Side-chain replacements in a nanobody against glutathione S-transferase kappa 1

The starting design was a nanobody modelled against a largely helical surface of glutathione S-transferase kappa 1 from Caenorhabditis elegans. Nothing was measured in a laboratory: structures were predicted, and each effect was judged from the computed interface.

Target: MPKLPRIDFYFDVISPYSYIAFEVFQKLETQWKGVTIRYIPFFLGAVMKESGNRPPAMLPARSIMMMTDLKRTAKFWDIPLTPPPLFMEWIKKYRTTGAMKVLLVLQEQDKELMLRAAREMWVRLWSRSEKIFEDQDFVEVLKAVGVKNPEQIVEKSKDEKYIKILMENTNKGVDLMAYGAPWINVHTEDGSEHSFFGSDRFHLIADLLQQPQPLPDRLFGQKSKL

Starting design: EVQLVESGGGLVKPGGSLRLSCAASGFDDVLLLMAWFRQAPGKEREFVSAINVKGDTKYVDSVKGRFTISRDNAKNSLYLQMNSLRAEDTAVYYCAAGDGVTVKSRNYDYWGQGTLVTVSS

Predicted complex (target, then binder):
């Protein structure tokens, strides 16, 4: 029997383009029909090491274009996105494995709660310029999304099980030849697989799956007037 | 501040054994990949062995069957049991660590100061 199309969305909360793609996929849950979207935490730092890719900030021209594109893309999707002033300082000092392991604990228990926590982490970092790297940050995120036992979740995330799951998800991305985030792998009804990088290929994914072109909420349902 | 500190080096006769240790401090989470490298006088630093957080290992051919790498994930500590030592194993041994997920990863971000192993009559 044919299987429903599936999108495997690999993300890391450090990535602002993963934030954009997350919000687009959340909209697509209502705009598209018969497509399963899986939200897969992975570790971008390791993806970069395994692929040999370097951060855009290491090339001034890429850094400048990325900032312009990020602002333009965020505006199109109505996403409040402001790069943290201390971002470069934070990425030199901190890793995101802690945050991603907290998300894996939540994903195991309640997938909707994991999605709300991921959004709160992105909003903290990319909308409010707040940290998402230490235990106290995770407790604050978990409280904000209504978790009753946030310290217990953070402590559970330190179990060796979760770094191994994170590494396993990351290795799956590397096996797909990922070199950045977001990494999007689409399984079509006929069983073919197609990979996409970044937050600027949704029109091609829509065409591949024969789904409506994705629109921000302000334009959805108004297209007949255009 | 992050540090890797090696210990356990020394002088040993051919055929003898040594166990090297590497203690990691200042890291905010478990290190995904750890490795041993060595540098003999006048030579380039060379790979010896690596181990990832899952326990997968890789060895250079010249040490297979003689050296065993291991780690303690809870402590971020790394070990190298060196048996059947040869004069050719004489080198400064360096602990290295990084964020790679495979034992074939291209580079390491953190390095220790090294510990000297001398294999001599």
């Amino acid at each position: 029997m044919p299987k429903l199309p599936r999108i495997d969305f690999y993300f890391d909360v450090i990535s602002p383009y993963s934030y954009i793609a997350f919000e687009v996929f959340q909209k697509l849950e209502t705009q598209w029909k018969g497509v399963t979207i899986r939200y897969i935490p992975f570790f971008l730092g390791a993806v970069m090491k395994e692929s040999g890719n370097r951060p855009p900030a290491m090339l001034p021209a890429r850094s400048i274009m990325m900032m312009t594109d990020l602002k333009r893309t965020a505006k199109f999707w109505d996403i409040p996105l402001t790069p943290p002033p201390l971002f470069m300082e934070w990425i030199k000092k901190y890793r995101t494995t802690g945050a991603m392991k907290v998300l894996l604990v939540l994903q195991e228990q309640d997938k909707e709660l994991m999605l709300r926590a991921a959004r709160e982490m992105w909003v903290r970092l990319w909308s409010r310029s707040e940290k998402i790297f230490e235990d106290q940050d995770f407790v604050e995120v978990l409280k904000a999304v209504g978790v009753k036992n946030p310290e217990q979740i953070v402590e559970k995330s330190k179990d060796e099980k979760y770094i191994k799951i994170l590494m396993e998800n990351t290795n799956k991305g590397v096996d797909l030849m990922a070199y950045g985030a977001p990494w999007i792998n689409v399984h079509t009804e006929d069983g073919s697989e197609h990979s996409f990088f970044g937050s600027d290929r949704f029109h091609l994914i829509a065409d591949l799956l024969q789904q409506p072109q994705p629109l921000p909420d302000r334009l959805f349902g108004q297209k007949s007037k255009l | 501040e992050v540090q890797l500190v090696e210990s356990g080096g020394g002088l040993v006769k051919p055929g003898g054994s040594l166990r090297l240790s590497c203690a990691a401090s200042g890291f905010d989470d478990v290190l995904l990949l750890m490795a041993w490298f060595r540098q003999a006088p006048g030579k380039e630093r060379e790979f010896v062995s690596a181990i990832n957080v899952k326990g997968d290992t890789k060895y250079v051919d010249s040490v297979k069957g003689r050296f065993t790498i291991s780690r303690d994930n809870a402590k971020n500590s790394l070990y190298l049991q060196m048996n059947s030592l040869r004069a050719e194993d004489t080198a400064v041994y360096y602990c290295a660590a990084g964020d790679g997920v495979t034992v074939k990863s291209r580079n390491y971000d953190y390095w220790g100061q090294g510990t000297l192993v001398t294999v001599s009559s």

Residues are numbered sequentially along each chain. In the binder's first loop, CDR1, Asp28 and Asp29 formed salt bridges with target Arg95 and Lys101, respectively. CDR2 rested on the target's hydrophobic Ile163 and Met167. In CDR3, Asp99 paired with target Arg95 and Asp109 with target Lys49, while the loop's backbone hydrogen-bonded to target Glu50. This design served as the first lead.

The first design combined L32I in CDR1 with R106E in CDR3, and predicted binding was unchanged. Ile32 kept leucine's contacts with target Phe43 and Ile163 and added Met167, although CDR1 lost hydrogen bonds to target Arg95. Neither side chain at binder position 106 engaged the target steadily. Both replacements were dropped.

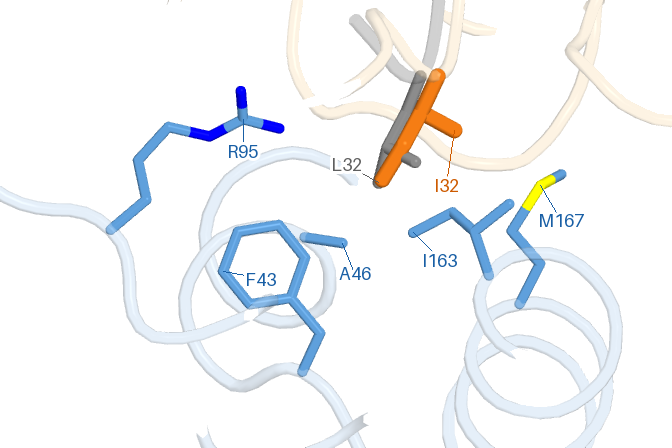
L32I beside target Phe43, Ile163 and Met167, with the old side chain gray, the new one orange and target residues blue. In every panel, a dashed line is a polar contact in that particular model; the text follows the consensus of the predictions, so the two can differ.

With D29Y and R106L, the design ranked lower and was discarded. Binder Tyr29 met target Arg95, but gave up aspartate's salt bridge to target Lys101 and hydrogen bond to Thr97. Binder Leu106 made no lasting contact, so losing the negative charge at position 29 was the likelier cause.

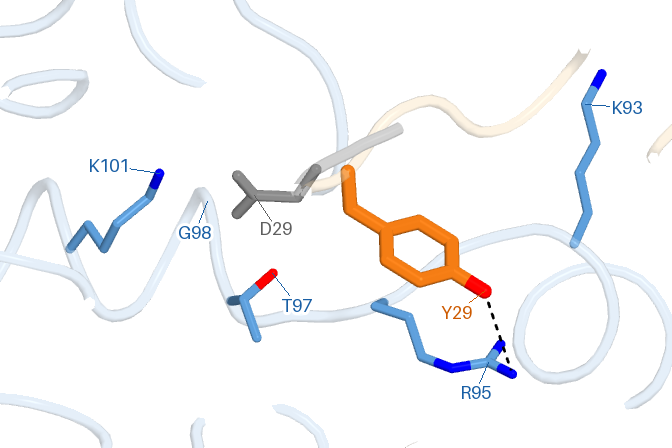
D29Y near target Arg95, Thr97 and Lys101.

V30M in CDR1 and V101R in CDR3 left predicted affinity about the same. Met30 gained contact with target Glu160. Arg101 exchanged valine's packing against target Glu50, Met167 and Asn171 for contact with Val174 and a salt bridge to Asp175. Gains and losses may have cancelled, and the current lead stayed.

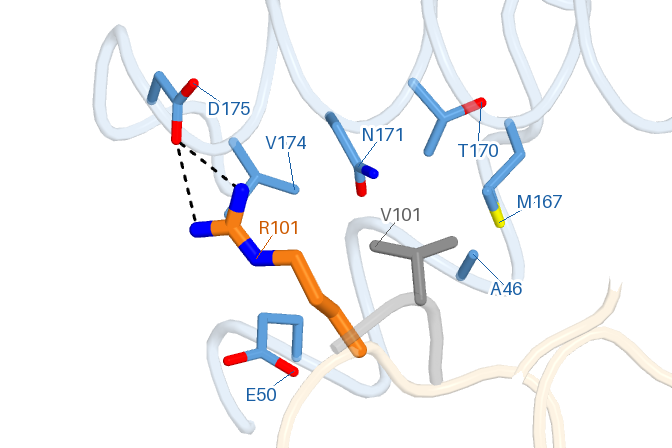
V101R among target Glu50, Met167, Val174 and Asp175.

Pairing T102S with R106E made no appreciable difference to the ranking, and neither was kept. Binder Ser102 retained the backbone hydrogen bond to target Glu50 but lost threonine's side-chain contacts with it, suggesting that those contributed little.

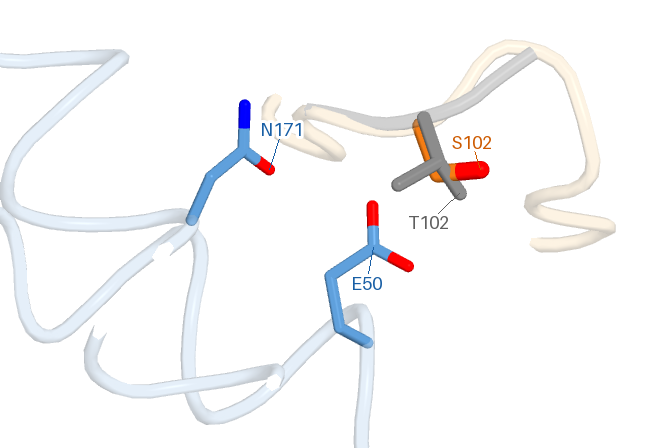
T102S beside target Glu50 and Asn171.

The design carrying D28S and N107S ranked level with the current lead and was set aside. Binder Ser28 lost aspartate's hold on target Arg95, while binder Tyr110 gained a hydrogen bond to that arginine, perhaps compensating. In CDR3, position 107 only grazed target Lys49 with either side chain.

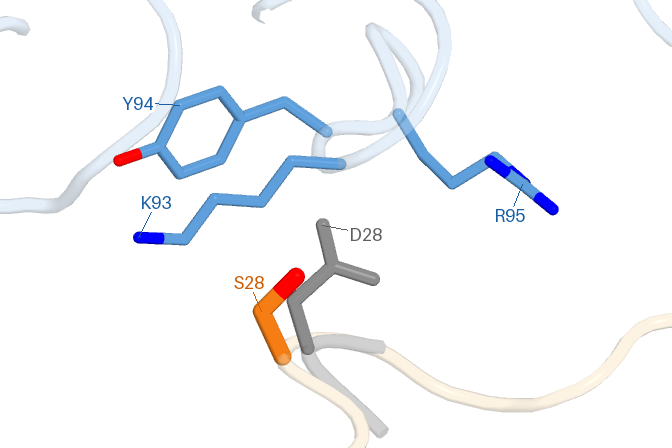
D28S near target Lys93, Tyr94 and Arg95.

After G100M and R106E, predicted binding was unchanged. In CDR3, Met100 lay against target Lys49, which glycine had scarcely reached, while binder Lys54 shifted from target Met167 to Lys164. The added bulk brought no evident benefit, and neither replacement was retained.

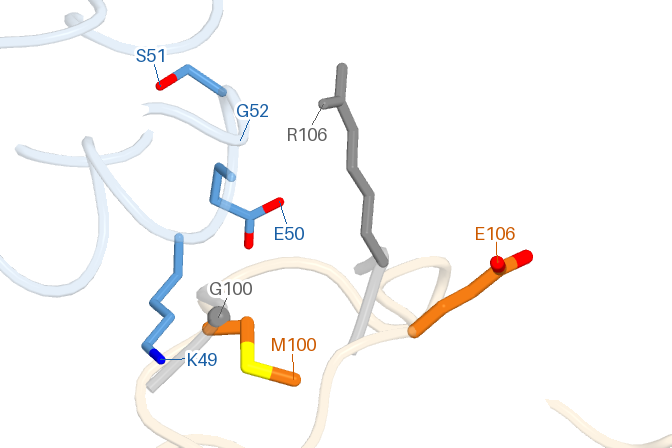
G100M and R106E near target Lys49 and Glu50.

K54V in CDR2 together with V101F ranked about the same as the current lead, which remained in place. Binder Val54 touched target Lys164 as well as Met167, and the larger Phe101 reached target Ala46 and Thr170. Meanwhile binder Asp28 lost its salt bridge and sat near target Glu134, where like charges may have offset the new packing.

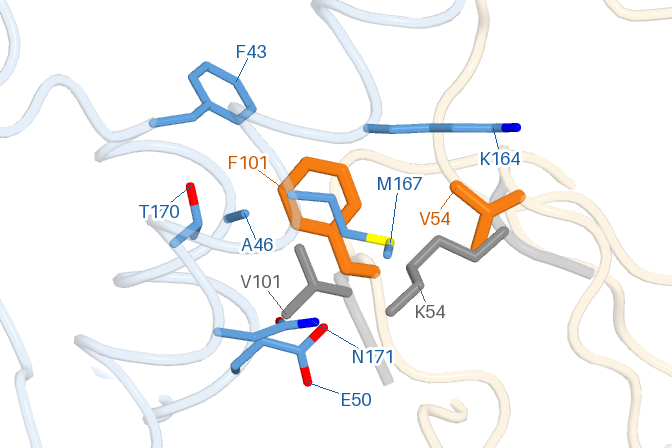
V101F and K54V with target Ala46, Lys164, Met167 and Thr170.

Combining D28S, V101F and R106E left predicted affinity unchanged, so the set was not adopted. Binder Ser28 hydrogen-bonded to the backbone of target Arg95, and the Phe101 ring lay against target Ala46, Glu50, Thr170 and Asn171. Binder positions 53 and 101 both lost contact with target Met167.

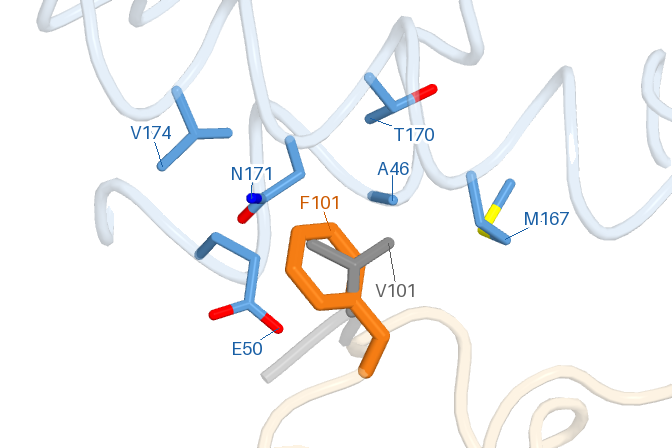
V101F among target Ala46, Glu50, Thr170 and Asn171.

With D28S and V101F alone, the design ranked slightly higher. Binder Phe101 kept valine's contacts with target Glu50, Met167 and Asn171 and added Ala46 and Thr170, plausibly filling the space better. Binder Ser28 held the backbone of target Arg95 without a salt bridge. Only the absence of R106E distinguished this design from the previous one, hinting at a small cost of glutamate in this setting. D28S and V101F entered the current lead.

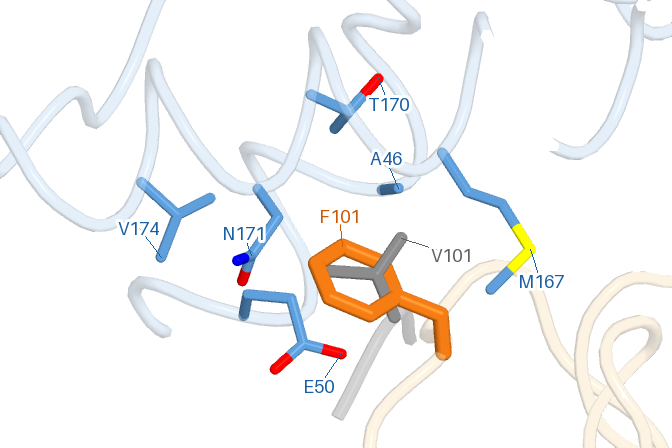
V101F with target Ala46, Glu50, Met167 and Thr170.

S28N and K54V came next, and predicted binding was improved. Binder Asn28 kept serine's hydrogen bond to the backbone of target Arg95, added one to that of Phe133, and nestled against Tyr94 and Arg95. A neutral amide seemed well suited to bridging these target loops. Binder Val54 again added contact with target Lys164. Their contributions could not be separated, and both were carried forward.

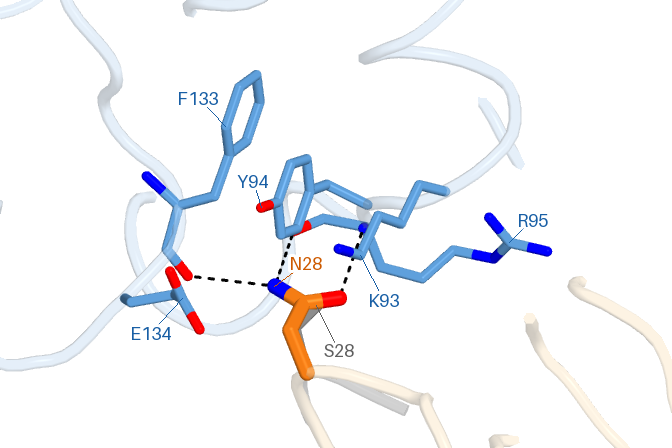
S28N beside target Tyr94, Arg95 and Phe133.

A design with N28W, V53Y and F101Y ranked far lower and was rejected. Binder Trp28 lost asparagine's hydrogen bonds and merely brushed target Glu134, perhaps being too bulky for the site. Binder Tyr53 added contact with target Met167, and Tyr101 hydrogen-bonded to target Asn171, but either could also have contributed to the fall.

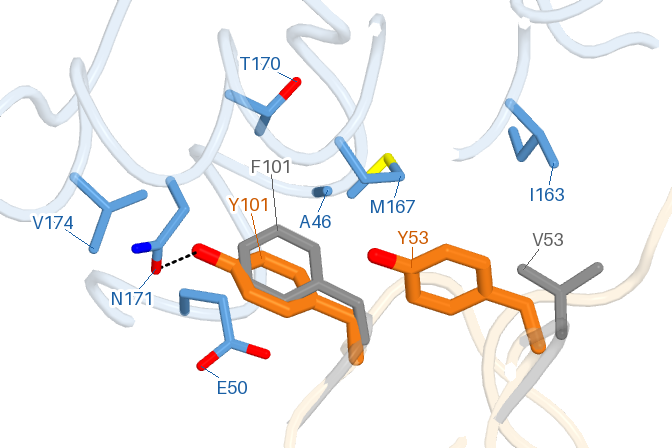
F101Y and V53Y near target Ile163, Met167 and Asn171.

For D29Q with F101H, predicted affinity was much lower, and the current lead stood. Neutral Gln29 in the binder lost the salt bridge to target Lys101 and the hydrogen bond to Thr97. Binder His101 kept phenylalanine's contacts and added hydrogen bonds to target Glu50 and Asn171. The missing charge, the cost of burying a polar ring, or both may have been responsible.

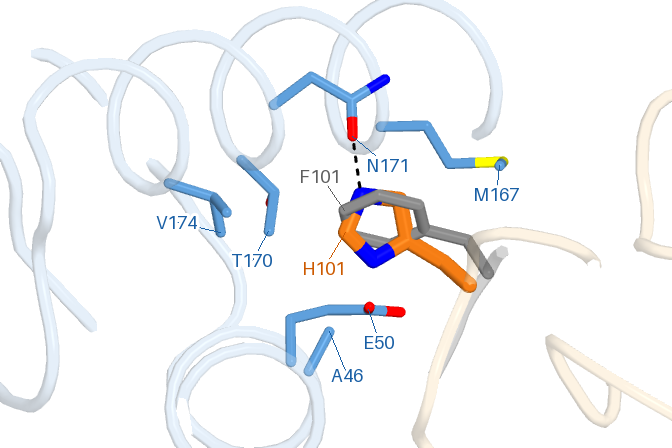
F101H among target Glu50, Met167 and Asn171.

The replacements N28S and N107S reduced predicted binding and were not kept. The shorter Ser28 of the binder only skimmed target Tyr94, Arg95 and Phe133, while Ser107 gained a hydrogen bond to target Lys49. This supported a role for asparagine's reach at position 28 without isolating it.

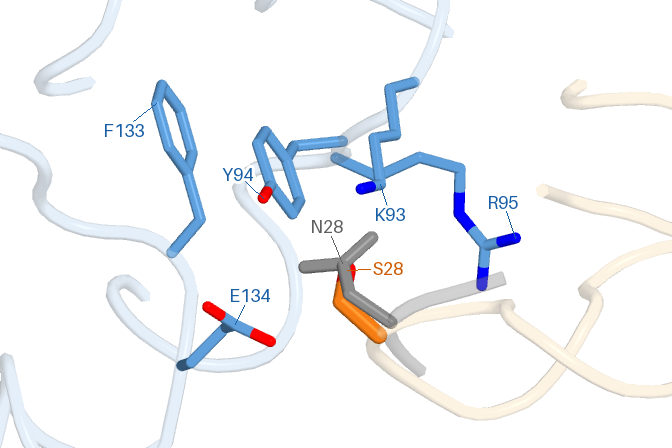
N28S near target Tyr94, Arg95 and Phe133.

Within CDR3, N107G and D109W gave a design that ranked lower, leaving the current lead intact. Trp109 leaned on target Lys49 but could not replace aspartate's salt bridge, and binder Phe101 lost its backbone hydrogen bond to target Glu50. Gly107 stayed at the margin of the interface, though it may have loosened the loop.

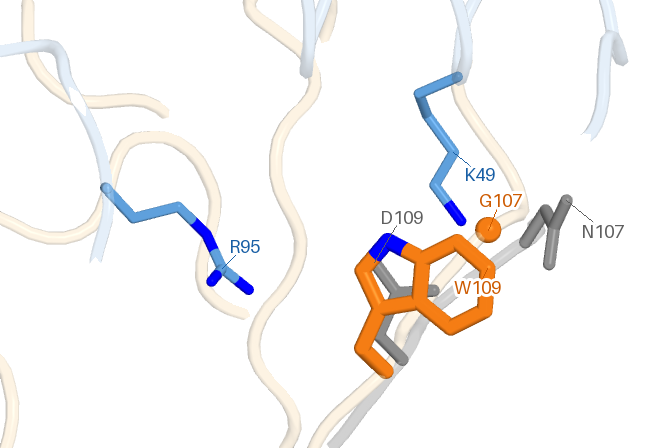
D109W and N107G beside target Lys49 and Arg95.

When L32M was joined with N107E, predicted affinity was lower. Binder Met32 added contacts with target Thr97 and Met167, and Glu107 formed salt bridges with target Lys49 and Arg54. These gains did not explain the result, but binder Phe101 lost its contact with target Ala46 and its backbone hydrogen bond to Glu50, suggesting that CDR3 had shifted. Both replacements were dropped.

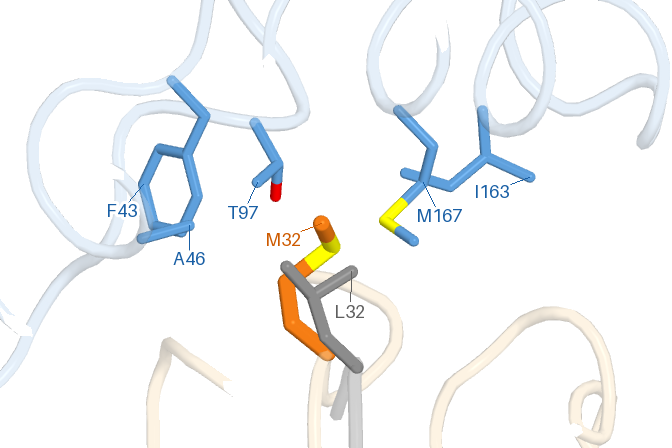
L32M among target Phe43, Thr97, Ile163 and Met167.

With D99R and T102K in CDR3, predicted binding was greatly reduced, and neither was retained. Asp99 had touched target Phe43 and Gly45 and paired with Arg95, whereas Arg99 only hydrogen-bonded to the backbone of target Ile91. Binder Tyr110 also let go of target Arg95. Since Lys102 kept its backbone bond to target Glu50, the charge reversal at binder position 99 was the more probable cause.

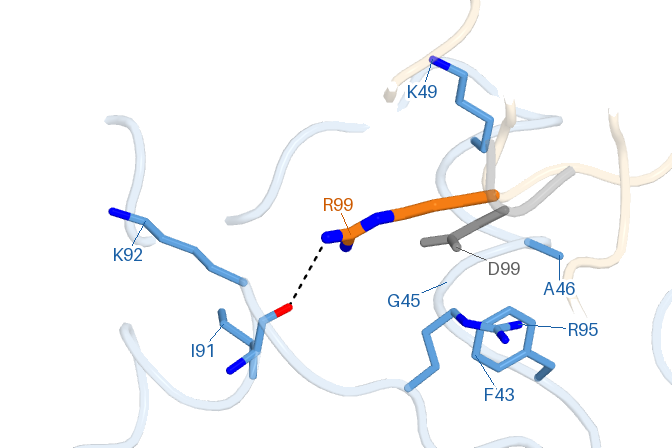
D99R near target Phe43, Ile91 and Arg95.

The design combining V53A, T102S and Y108F ranked higher and became the current lead. Binder Ala53 still touched target Ile163, Ser102 kept threonine's hydrogen bonds to target Glu50, and position 108 in CDR3 made no stable contact with either ring. Binder Val30 and Asn52 gained contacts with target Ile163 and Met167, respectively. Smaller side chains may have let the loops settle, but the contacts did not single out any replacement.

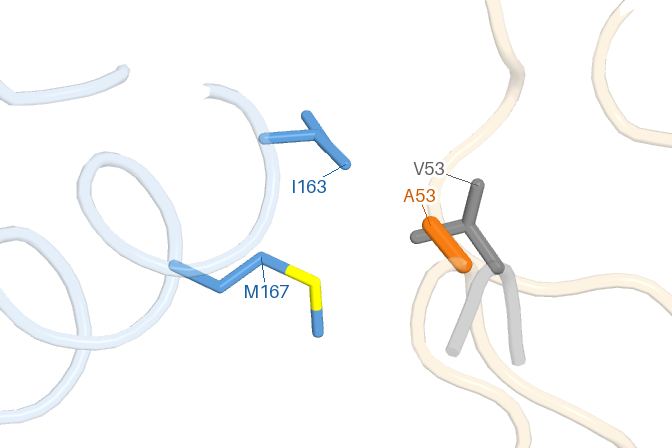
V53A beside target Ile163 and Met167.

This last design was the best overall. Carrying D28N, V53A, K54V, V101F, T102S and Y108F, it ranked far higher than the start, and its interface was predicted with confidence.

Final design: EVQLVESGGGLVKPGGSLRLSCAASGFNDVLLLMAWFRQAPGKEREFVSAINAVGDTKYVDSVKGRFTISRDNAKNSLYLQMNSLRAEDTAVYYCAAGDGFSVKSRNFDYWGQGTLVTVSS

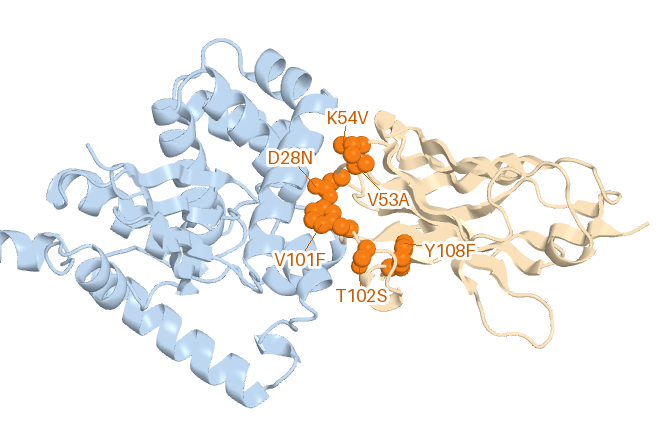
The final complex, with the target pale blue, the binder pale orange and side chains that differ from the start as orange spheres.

Taken together, the predictions favored a binder with aspartates at positions 29, 99 and 109, facing target Lys101, Arg95 and Lys49, respectively. They favored asparagine at binder position 28 to reach the backbone of target Arg95 and Phe133, and phenylalanine at 101 against the target helix bearing Met167 and Thr170, with the CDR3 backbone bonded to target Glu50. Modest nonpolar side chains at binder positions 30, 32, 53 and 54 suited the target patch around Phe43, Ile163 and Met167.

Although replacements were always tested in groups, the predictions argued against removing any of those aspartates, placing a bulky ring at binder position 28, or making the ring at 101 more polar. Extra salt bridges and hydrogen bonds did not ensure higher predicted affinity when established contacts were lost alongside them.